# Tuning an antibody Fv against a Mesorhizobium DUF2274 protein

The target was a DUF2274 domain-containing protein from an unclassified Mesorhizobium, possibly just one domain of it: MLFPGQVVMSDELEMLTRVCRTACNERDIPLDSPQAQTLASHVLKLFLNGLMGEEELLSAERNRMKRQAHIAA

The starting antibody Fv was: VH: QVQLVQSGAEVKKPGASVKVSCKASGYTFNGRYLNWVRQAPGQGLEWMGWIVPNYGTPNYAQKVQGRVTMTADTSTSTAYMDLRSLRSDDTAVYYCARRLYFADEDNVYLEQVWGQGTTVTVSS VL: DIVMTQTPLSLSVTPGQPASISCKSSQSLEYDGGPTYLYWYLQKPGQPPQLLIYEAYYRASGVPDRFSGSGSGTDFTLKISRVEAEDVGIYYCMQDLNFTLTFGQGTKVEIK

Computed backbone of the complex, before any changes:
């Protein structure tokens, strides 16, 4: 799982990695997949646009999944 | 309240440089994207690049790569865009802008804040 | 760079009538695992741009529900169900898929 083009502090990187791993596991996304790379890029974008907390980031990803399901239905 | 306040209008000759400032308030400046966008008279919006203050190398649009430097002073929460070797087609309003994600218990929202713009005129 | 193409480039609309603006990207703006990276902005006369729609479908805070976004892949649409005088200005689509941003050419909306 890669966070391209950005330097983050090691504790921030550990937190972002936990968020990505948790979100991937909840969606049955393999961690070495293109989908996991896409999810990680989005989590990084949320973080760099001010959504800083682990619980906030997880909630945001869970809410995105719910919103996307409503559109598909 | 998030605000981006930019420096005043500039008149320059071809070949000169211009440095536009963007002072941020009301949010955490370090570690967050700040974008620069310009708009020539009567034309559309053109992204120039972004910087993450205190982190990483800025990312520049290909068209201005090599002529632009984006920097930030974290002690004053001020970003700078320095455009060199000015040409007449660099005449534009230059904006700084940022996006802010917010979350509540059920939703995620996106807001965007723009500076007021800085007019740069390049004429011989 | 991802090219964003808007049509039409200009609209003249009778107040209360609908308006529709198309935006096409040179590659898909959505991939499994992420959102749709398509945004709509309005620039009213004499003002900086303001965000209308984010991630293709969702209205920004304070944006009236007469604005809606739709589409997928490379084809996206902004609709205004009933155009009001305050809606005049230039509308832009924008993408940020790969940490680089590009805008469409803009669509000028006027009241006739």

The site was largely helical. The heavy chain met target residues Q6 to E12, the stretch from L46 to M52, and A60, N63 and R67. The light chain lay along Q35 to K45 and R64 to I71.

Antibody residues carry the prefix H: or L: and are numbered sequentially along each chain; target residues have no prefix. All structures and binding effects here were computed, not measured. Each candidate was built on the best design so far, the reference, and its mutations were kept only if it became the new reference.

## 1. CDR-H2 and CDR-L1

The first candidate combined H:Y55R, L:Y31R and L:D32Y. H:Y55 had packed against M9 and hydrogen-bonded to E12, L:Y31 had grazed T38, and L:D32 had rested on Q35. Under these mutations, predicted affinity held about steady.

H:R55 formed a salt bridge with E12 and touched V7 and M9, while L:R31 met T38 and L:Y32 met Q35. Lost contacts with Q6 and R64 may have offset any gain.

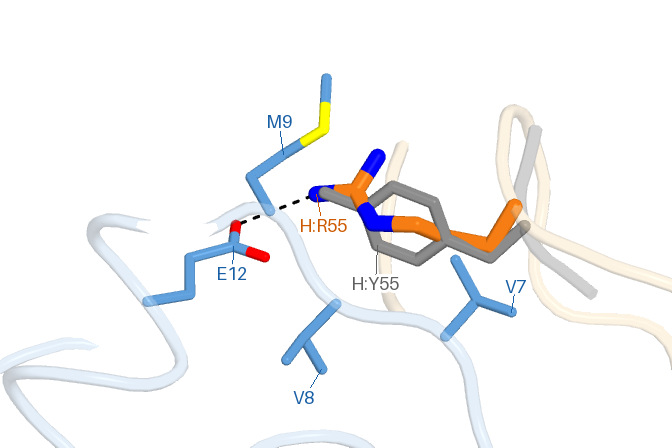
H:Y55R near V7, M9 and E12, with the old side chain gray, the new one orange and target residues blue. These views use one predicted model apiece and draw its polar contacts as dashes; a bond that most other predictions lack is treated as absent in the text.

## 2. CDR-H1

H:R32G removed a side chain that lay against G50 and M52. Carrying it, the binder was predicted to bind less well than the reference.

Glycine only brushed L48, and L:F99 lost S41. This position probably needed a side chain to cover the target's loop.

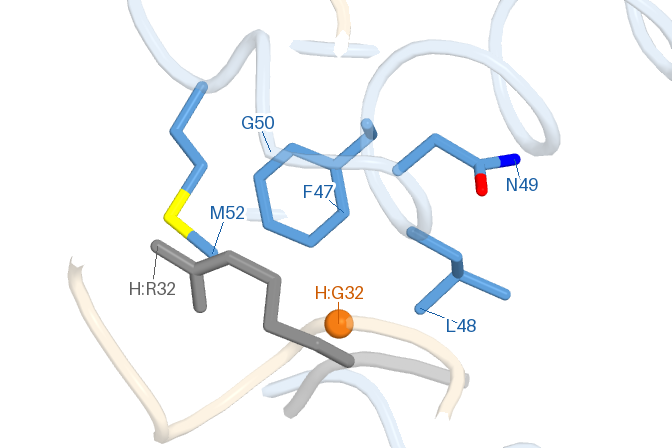
H:R32G beside L48, G50 and M52.

## 3. CDR-H2

H:Y55K replaced the tyrosine touching M9 and E12. The modelled interface was about as good as the reference's.

Lysine paired with E12 and packed against V7, while H:W50 lost Q6. As with arginine, a salt bridge seemed to offer no net advantage over tyrosine's hydrogen bond.

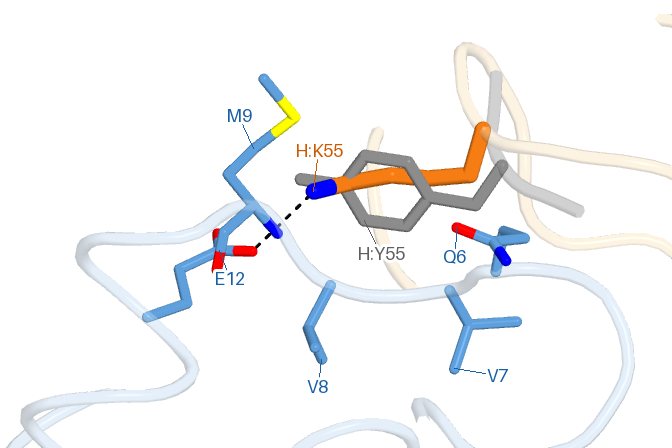
H:Y55K with V7, M9 and E12.

## 4. CDR-H3 and CDR-L1

Next came H:E105G, L:D32G and L:G33K. H:E105 had skimmed S59 and N63, L:D32 had touched Q35, and L:G33 had made a backbone hydrogen bond to R64. With these mutations, predicted binding weakened sharply.

No reliable pose emerged. Removing two acids and adding a lysine may have suited this arginine-rich surface poorly, but the effects could not be separated.

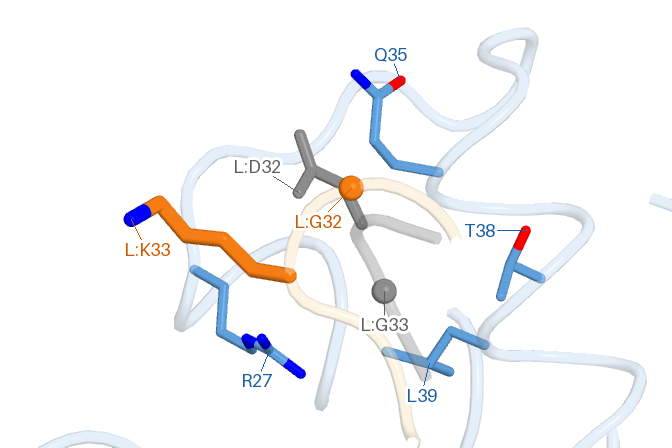
L:G33K and L:D32G laid onto the earlier pose, near R27, Q35 and T38.

## 5. CDR-H3 and CDR-L1

This candidate carried H:R99T, H:A103F and L:Y37A. H:R99 had grazed N49, H:A103 had touched L51, and L:Y37 had packed against H42 and K45, hydrogen-bonding to the histidine. Honestly, the prediction looked like a step backward.

H:T99 still grazed N49 and H:F103 reached E56 and S59, but L:A37 had no stable contact. The backbone bonds from L:D96 and L:L97 to K45 also vanished. Losing the tyrosine ring was a plausible cause, though it was not tested alone.

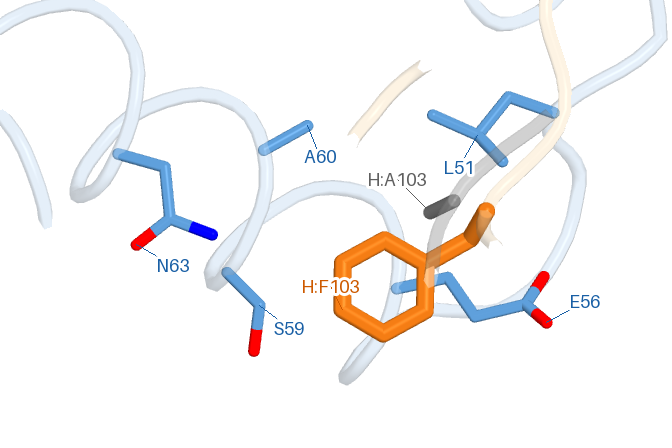
H:A103F among L51, E56 and S59.

## 6. CDR-H1 and CDR-H3

H:R32H, H:Y33L and H:A103V changed the residues touching G50 and M52, L48, and L51, respectively. Under these mutations, predicted affinity went up, and the candidate became the reference.

H:H32 packed against M52, H:L33 preserved both the packing and the backbone bond with L48, and H:V103 stayed on L51. H:V52 gained L48, H:Y55 gained V8 and H:V108 gained N63, although hydrogen bonds to H42 and K45 were lost. Compact side chains may have fitted this greasy patch better, but no single mutation could take the credit.

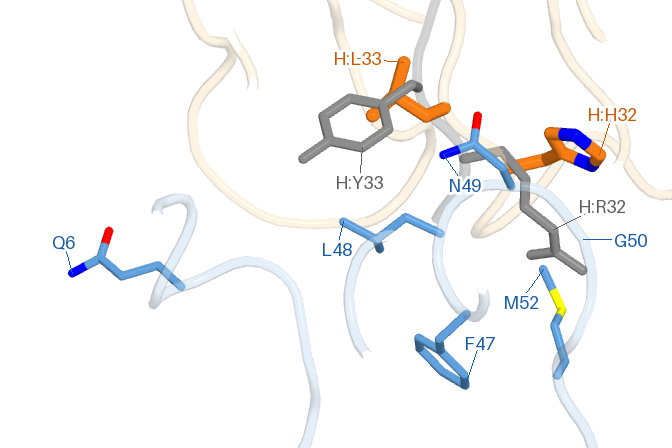
H:R32H and H:Y33L against L48, G50 and M52.

## 7. CDR-H2, CDR-H3 and CDR-L1

H:T57Q, H:Y101L and L:G33Y were tried together. H:T57 had no stable contact, H:Y101 covered L46, N49 and L51 with a backbone bond to N49, and L:G33 bonded to R64. Carrying these, the binder was greatly impaired in predicted binding.

H:Q57 found no partner, and H:L101 lost L51 and the backbone bond. L:Y33 kept its bond and added R27, I29 and Q35, so new contacts did not ensure a gain. Loosening the hold on N49 may have been costly.

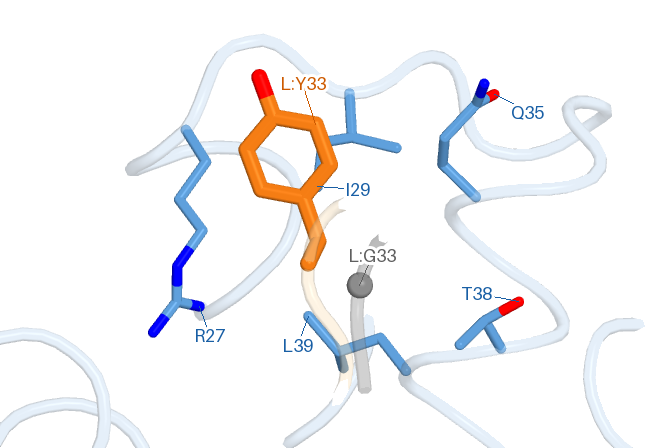
L:G33Y near R27, I29 and Q35.

## 8. CDR-H2, CDR-H3 and CDR-L1

The mutations were H:V52Y, H:D106Y and L:D32H. H:V52 had touched L48, H:D106 had made a backbone bond to N63, and L:D32 had rested on Q35. The computed interface was roughly equal to the reference's.

H:Y52 kept L48, H:Y106 only skimmed N63, and L:H32 covered P34 and Q35. A backbone bond appeared between H:G31 and G50, while that between L:G34 and R64 disappeared. Gains and losses apparently balanced.

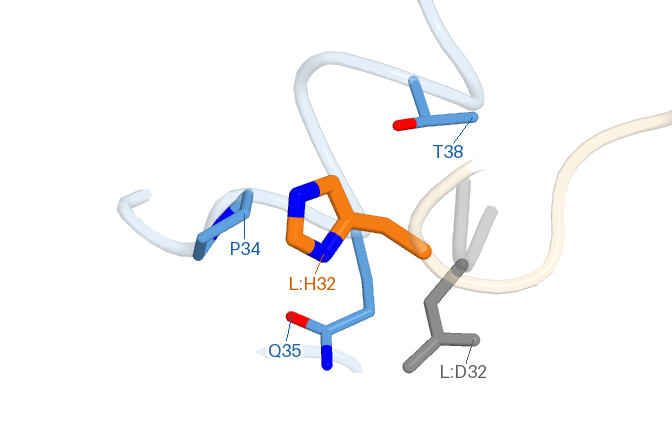
L:D32H beside P34 and Q35.

## 9. CDR-H3, CDR-L1 and CDR-L3

This candidate joined H:L100I, L:G34D and L:N98D. H:L100 had brushed N49 and G50, L:G34 had made backbone bonds to R64 and Q68, and L:N98 had no lasting contact. With these mutations, predicted binding weakened.

H:I100 grazed N49 and L:D98 stayed unengaged. L:D34 formed a salt bridge with R64 and touched Q68, but the backbone bonds at L:33 and L:34 were gone. Glycine may have allowed a loop shape worth more than the charge pair.

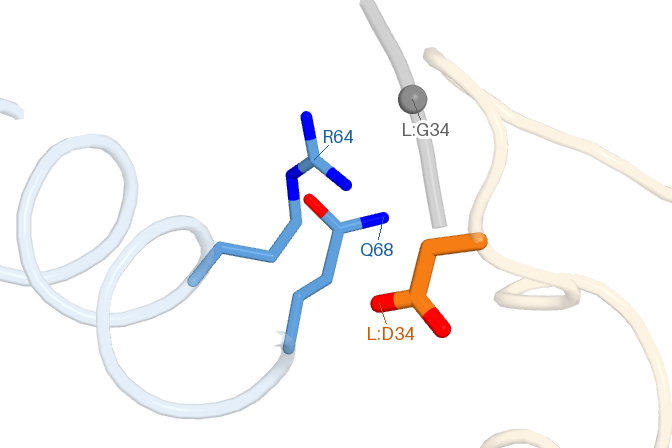
L:G34D with R64 and Q68, the old binder laid onto the new pose.

## 10. CDR-H3

H:R99P replaced an arginine in slight contact with K45 and N49. Frankly, the mutant looked like a loss in predicted binding.

Proline packed against N49, and L:E55 gained a salt bridge with R67, so the contacts did not explain the decline. Proline may have strained the base of the loop.

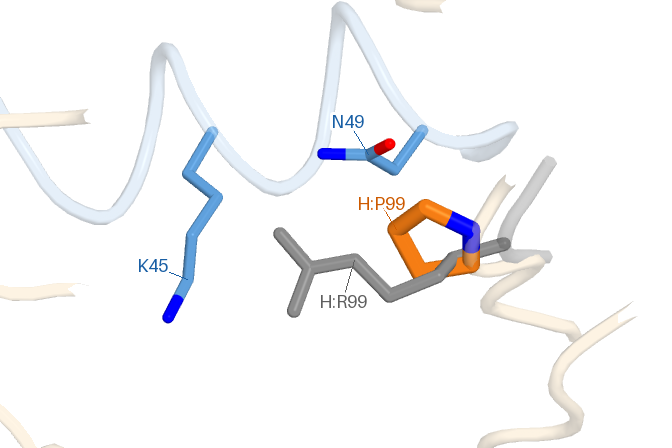
H:R99P near K45 and N49.

## 11. CDR-H3

H:V108P altered a residue that packed against A60 and N63 and made a backbone bond to R67. Under this mutation, predicted affinity went down.

Proline retained only A60, and H:V103 lost L51. Its ring restricts the backbone, which may have disrupted the geometry needed to bond with R67.

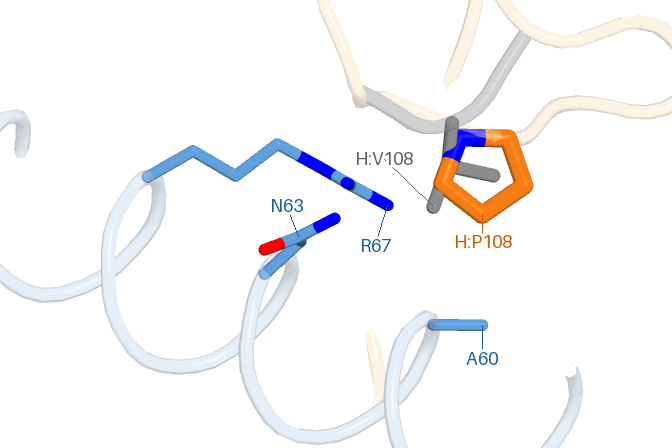
H:V108P facing A60, N63 and R67.

## 12. CDR-H3 and CDR-L2

H:Y101L was paired with H:N107V and L:Y57K. H:Y101 had held L46, N49 and L51, H:N107 had grazed N63, and L:Y57 had touched I71. Carrying these, the binder fell far below the reference in predicted binding.

The complex could not be placed with confidence. Both candidates containing H:Y101L had now fared very poorly, which implicated the lost tyrosine without isolating it.

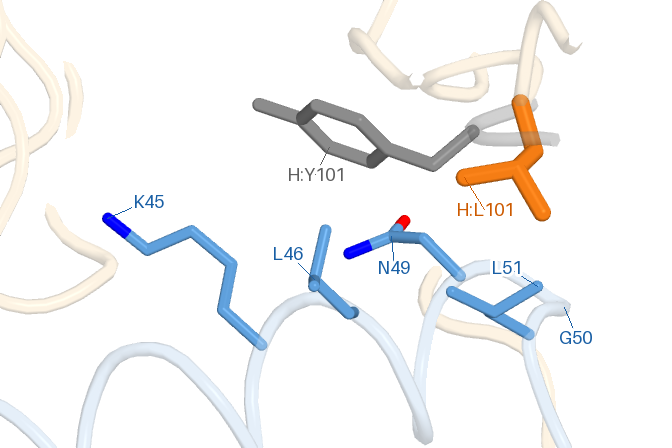
H:Y101L near L46, N49 and L51.

## 13. CDR-H1, CDR-L1 and CDR-L3

Here the mutations were H:L33Y, L:D32P and L:D96L. H:L33 had held L48, L:D32 had touched Q35, and L:D96 had formed a salt bridge with K45. The modelled interface was far worse than the reference's.

The pose changed: H:Y33 moved to G50 and M52, L:P32 lost contact, and L:L96 merely brushed L48. Tyrosine at H:33 had been compatible with the starting pose, so the lost salt bridge or the proline seemed likelier causes.

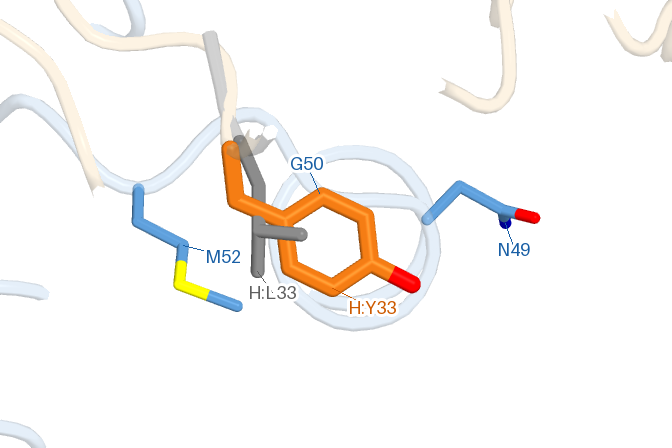
H:L33Y near G50 and M52, the old binder laid onto the new pose.

## 14. Light-chain framework

L:Y54P replaced a tyrosine that only grazed R67 in this reference. With it, predicted binding held about steady.

Proline made no stable contact, and H:V103 gained E56. The tyrosine apparently contributed little.

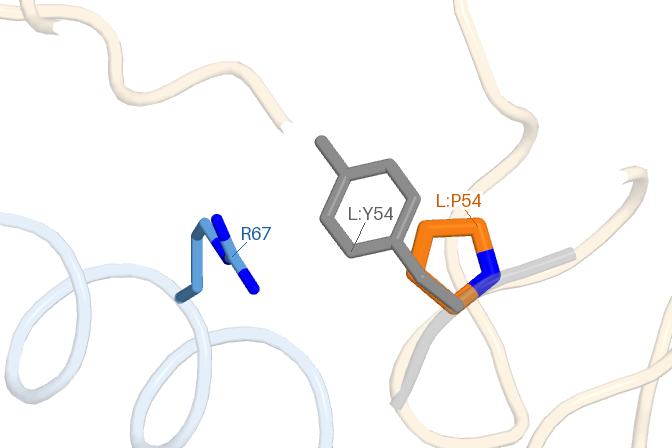
L:Y54P near R67.

## 15. CDR-L1 and CDR-L2

This candidate carried L:Y31W, L:G34S and L:Y58Q. L:Y31 had skimmed T38, L:G34 had bonded to R64 and Q68, and L:Y58 had covered R67 and I71. On balance, the prediction looked like a step backward.

L:W31 packed against T38, but L:S34 lost the backbone bonds and L:Q58 made no lasting contact. Either loss could have weakened the hold on the target's C-terminal helix.

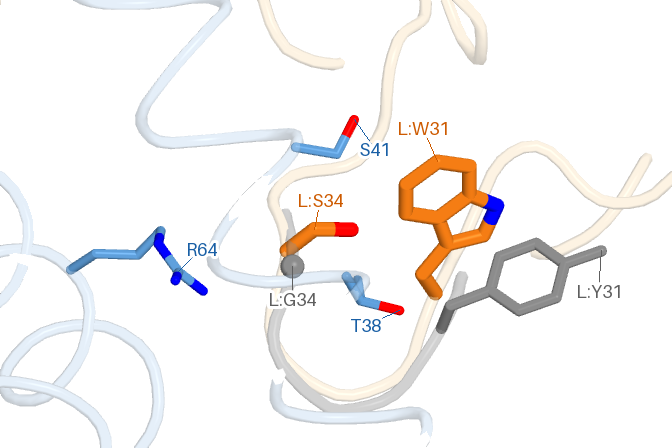
L:G34S and L:Y31W near T38 and R64.

## 16. CDR-H3

H:L100S replaced a leucine that lightly touched N49 and G50. Under this mutation, predicted affinity went up, and the candidate became the reference.

Serine made the same slight contacts, but the rest of the loop rearranged. H:V103 traded L51 for S59, and H:D104 and H:N107 formed backbone bonds to N63, replacing contacts from H:D106 and H:V108. The benefit was probably indirect, with a small polar residue letting the loop settle against the helix.

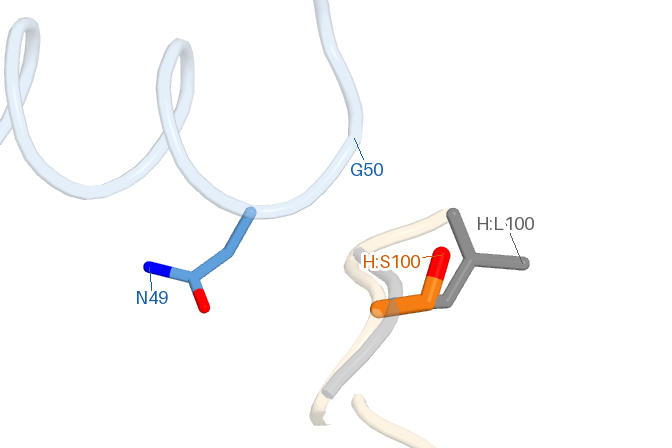
H:L100S beside N49 and G50.

## 17. CDR-H1 and CDR-H3

H:H32R, H:F102K and H:N107T came together. H:H32 now rested on N49, H:F102 grazed L51, and H:N107 made a backbone bond to N63. Carrying these, the binder was impaired in predicted binding.

H:R32 returned to G50 and M52, and H:K102 still grazed L51. Both H:T107 and H:D104 lacked the bonds to N63, while H:V103, H:D106 and H:V108 resumed their earlier contacts. The favorable loop arrangement seemed to have been undone.

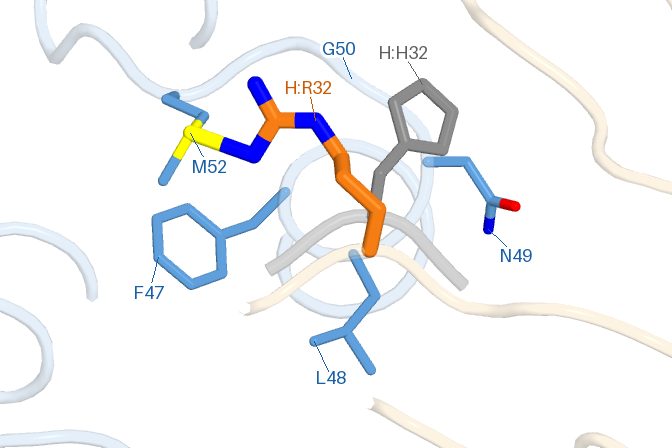
H:H32R against N49, G50 and M52.

## 18. CDR-H3

H:D106N removed the charge from a residue now only skimming N63. The computed interface was about equal to the reference's.

Asparagine brushed N63 and K66; L:G34 regained its bond to R64, while L:Y37 lost packing against H42. The charge appeared dispensable, consistent with the earlier tolerance of tyrosine here.

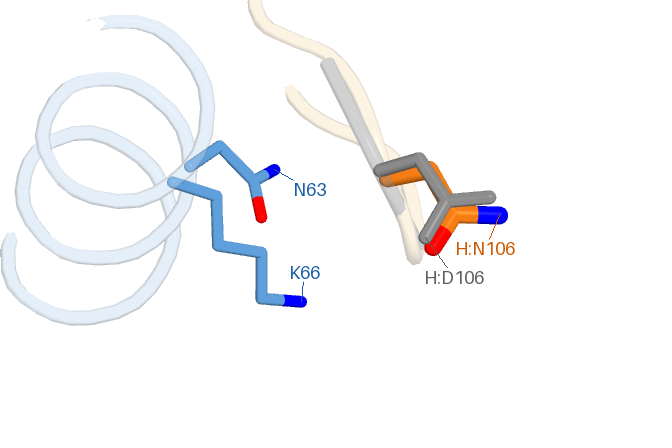
H:D106N near N63 and K66.

## What this target wants from a binder

The best design was candidate 16, carrying H:R32H, H:Y33L, H:L100S and H:A103V. It had a confidently modelled interface and was predicted to bind far better than the start.

Its sequence was: VH: QVQLVQSGAEVKKPGASVKVSCKASGYTFNGHLLNWVRQAPGQGLEWMGWIVPNYGTPNYAQKVQGRVTMTADTSTSTAYMDLRSLRSDDTAVYYCARRSYFVDEDNVYLEQVWGQGTTVTVSS VL: DIVMTQTPLSLSVTPGQPASISCKSSQSLEYDGGPTYLYWYLQKPGQPPQLLIYEAYYRASGVPDRFSGSGSGTDFTLKISRVEAEDVGIYYCMQDLNFTLTFGQGTKVEIK

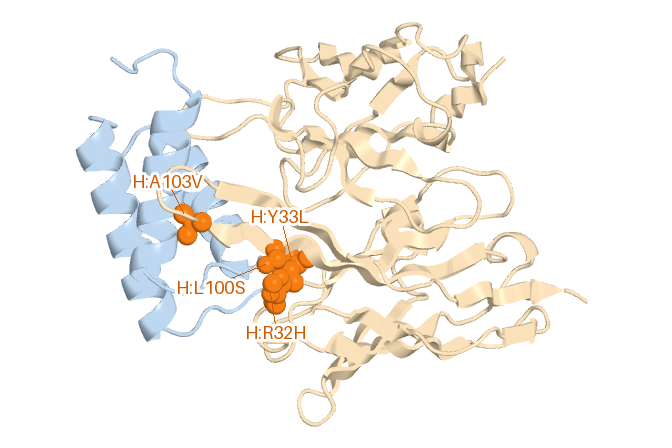
The final complex, with the target pale blue, the binder pale orange and the side chains changed from the start as orange spheres.

Around L46 to L51, the predictions favored nonpolar packing backed by main-chain hydrogen bonds: H:L33 and H:V52 on L48, and H:Y101 across L46, N49 and L51. H:32 needed a side chain, with histidine in the best design. Serine at H:100, the only gain traced to a single mutation, seemed to help H:V103, H:D104, H:N107 and H:V108 fit the helix from E56 to R67.

On the light chain, the predictions favored keeping acids opposite basic residues, L:D96 at K45 and L:E55 at R67, along with the tyrosines L:Y37 on H42 and K45 and L:Y58 on R67. They also favored glycines at L:33 and L:34 beside R64. This evidence was less direct, since these positions changed only in combinations or, for L:E55, not at all.

H:55, H:106 and L:54 tolerated substitution without a predicted gain. The predictions argued against proline at H:99 or H:108, glycine at H:32, and giving up backbone hydrogen bonds for extra bulk or a new charge pair.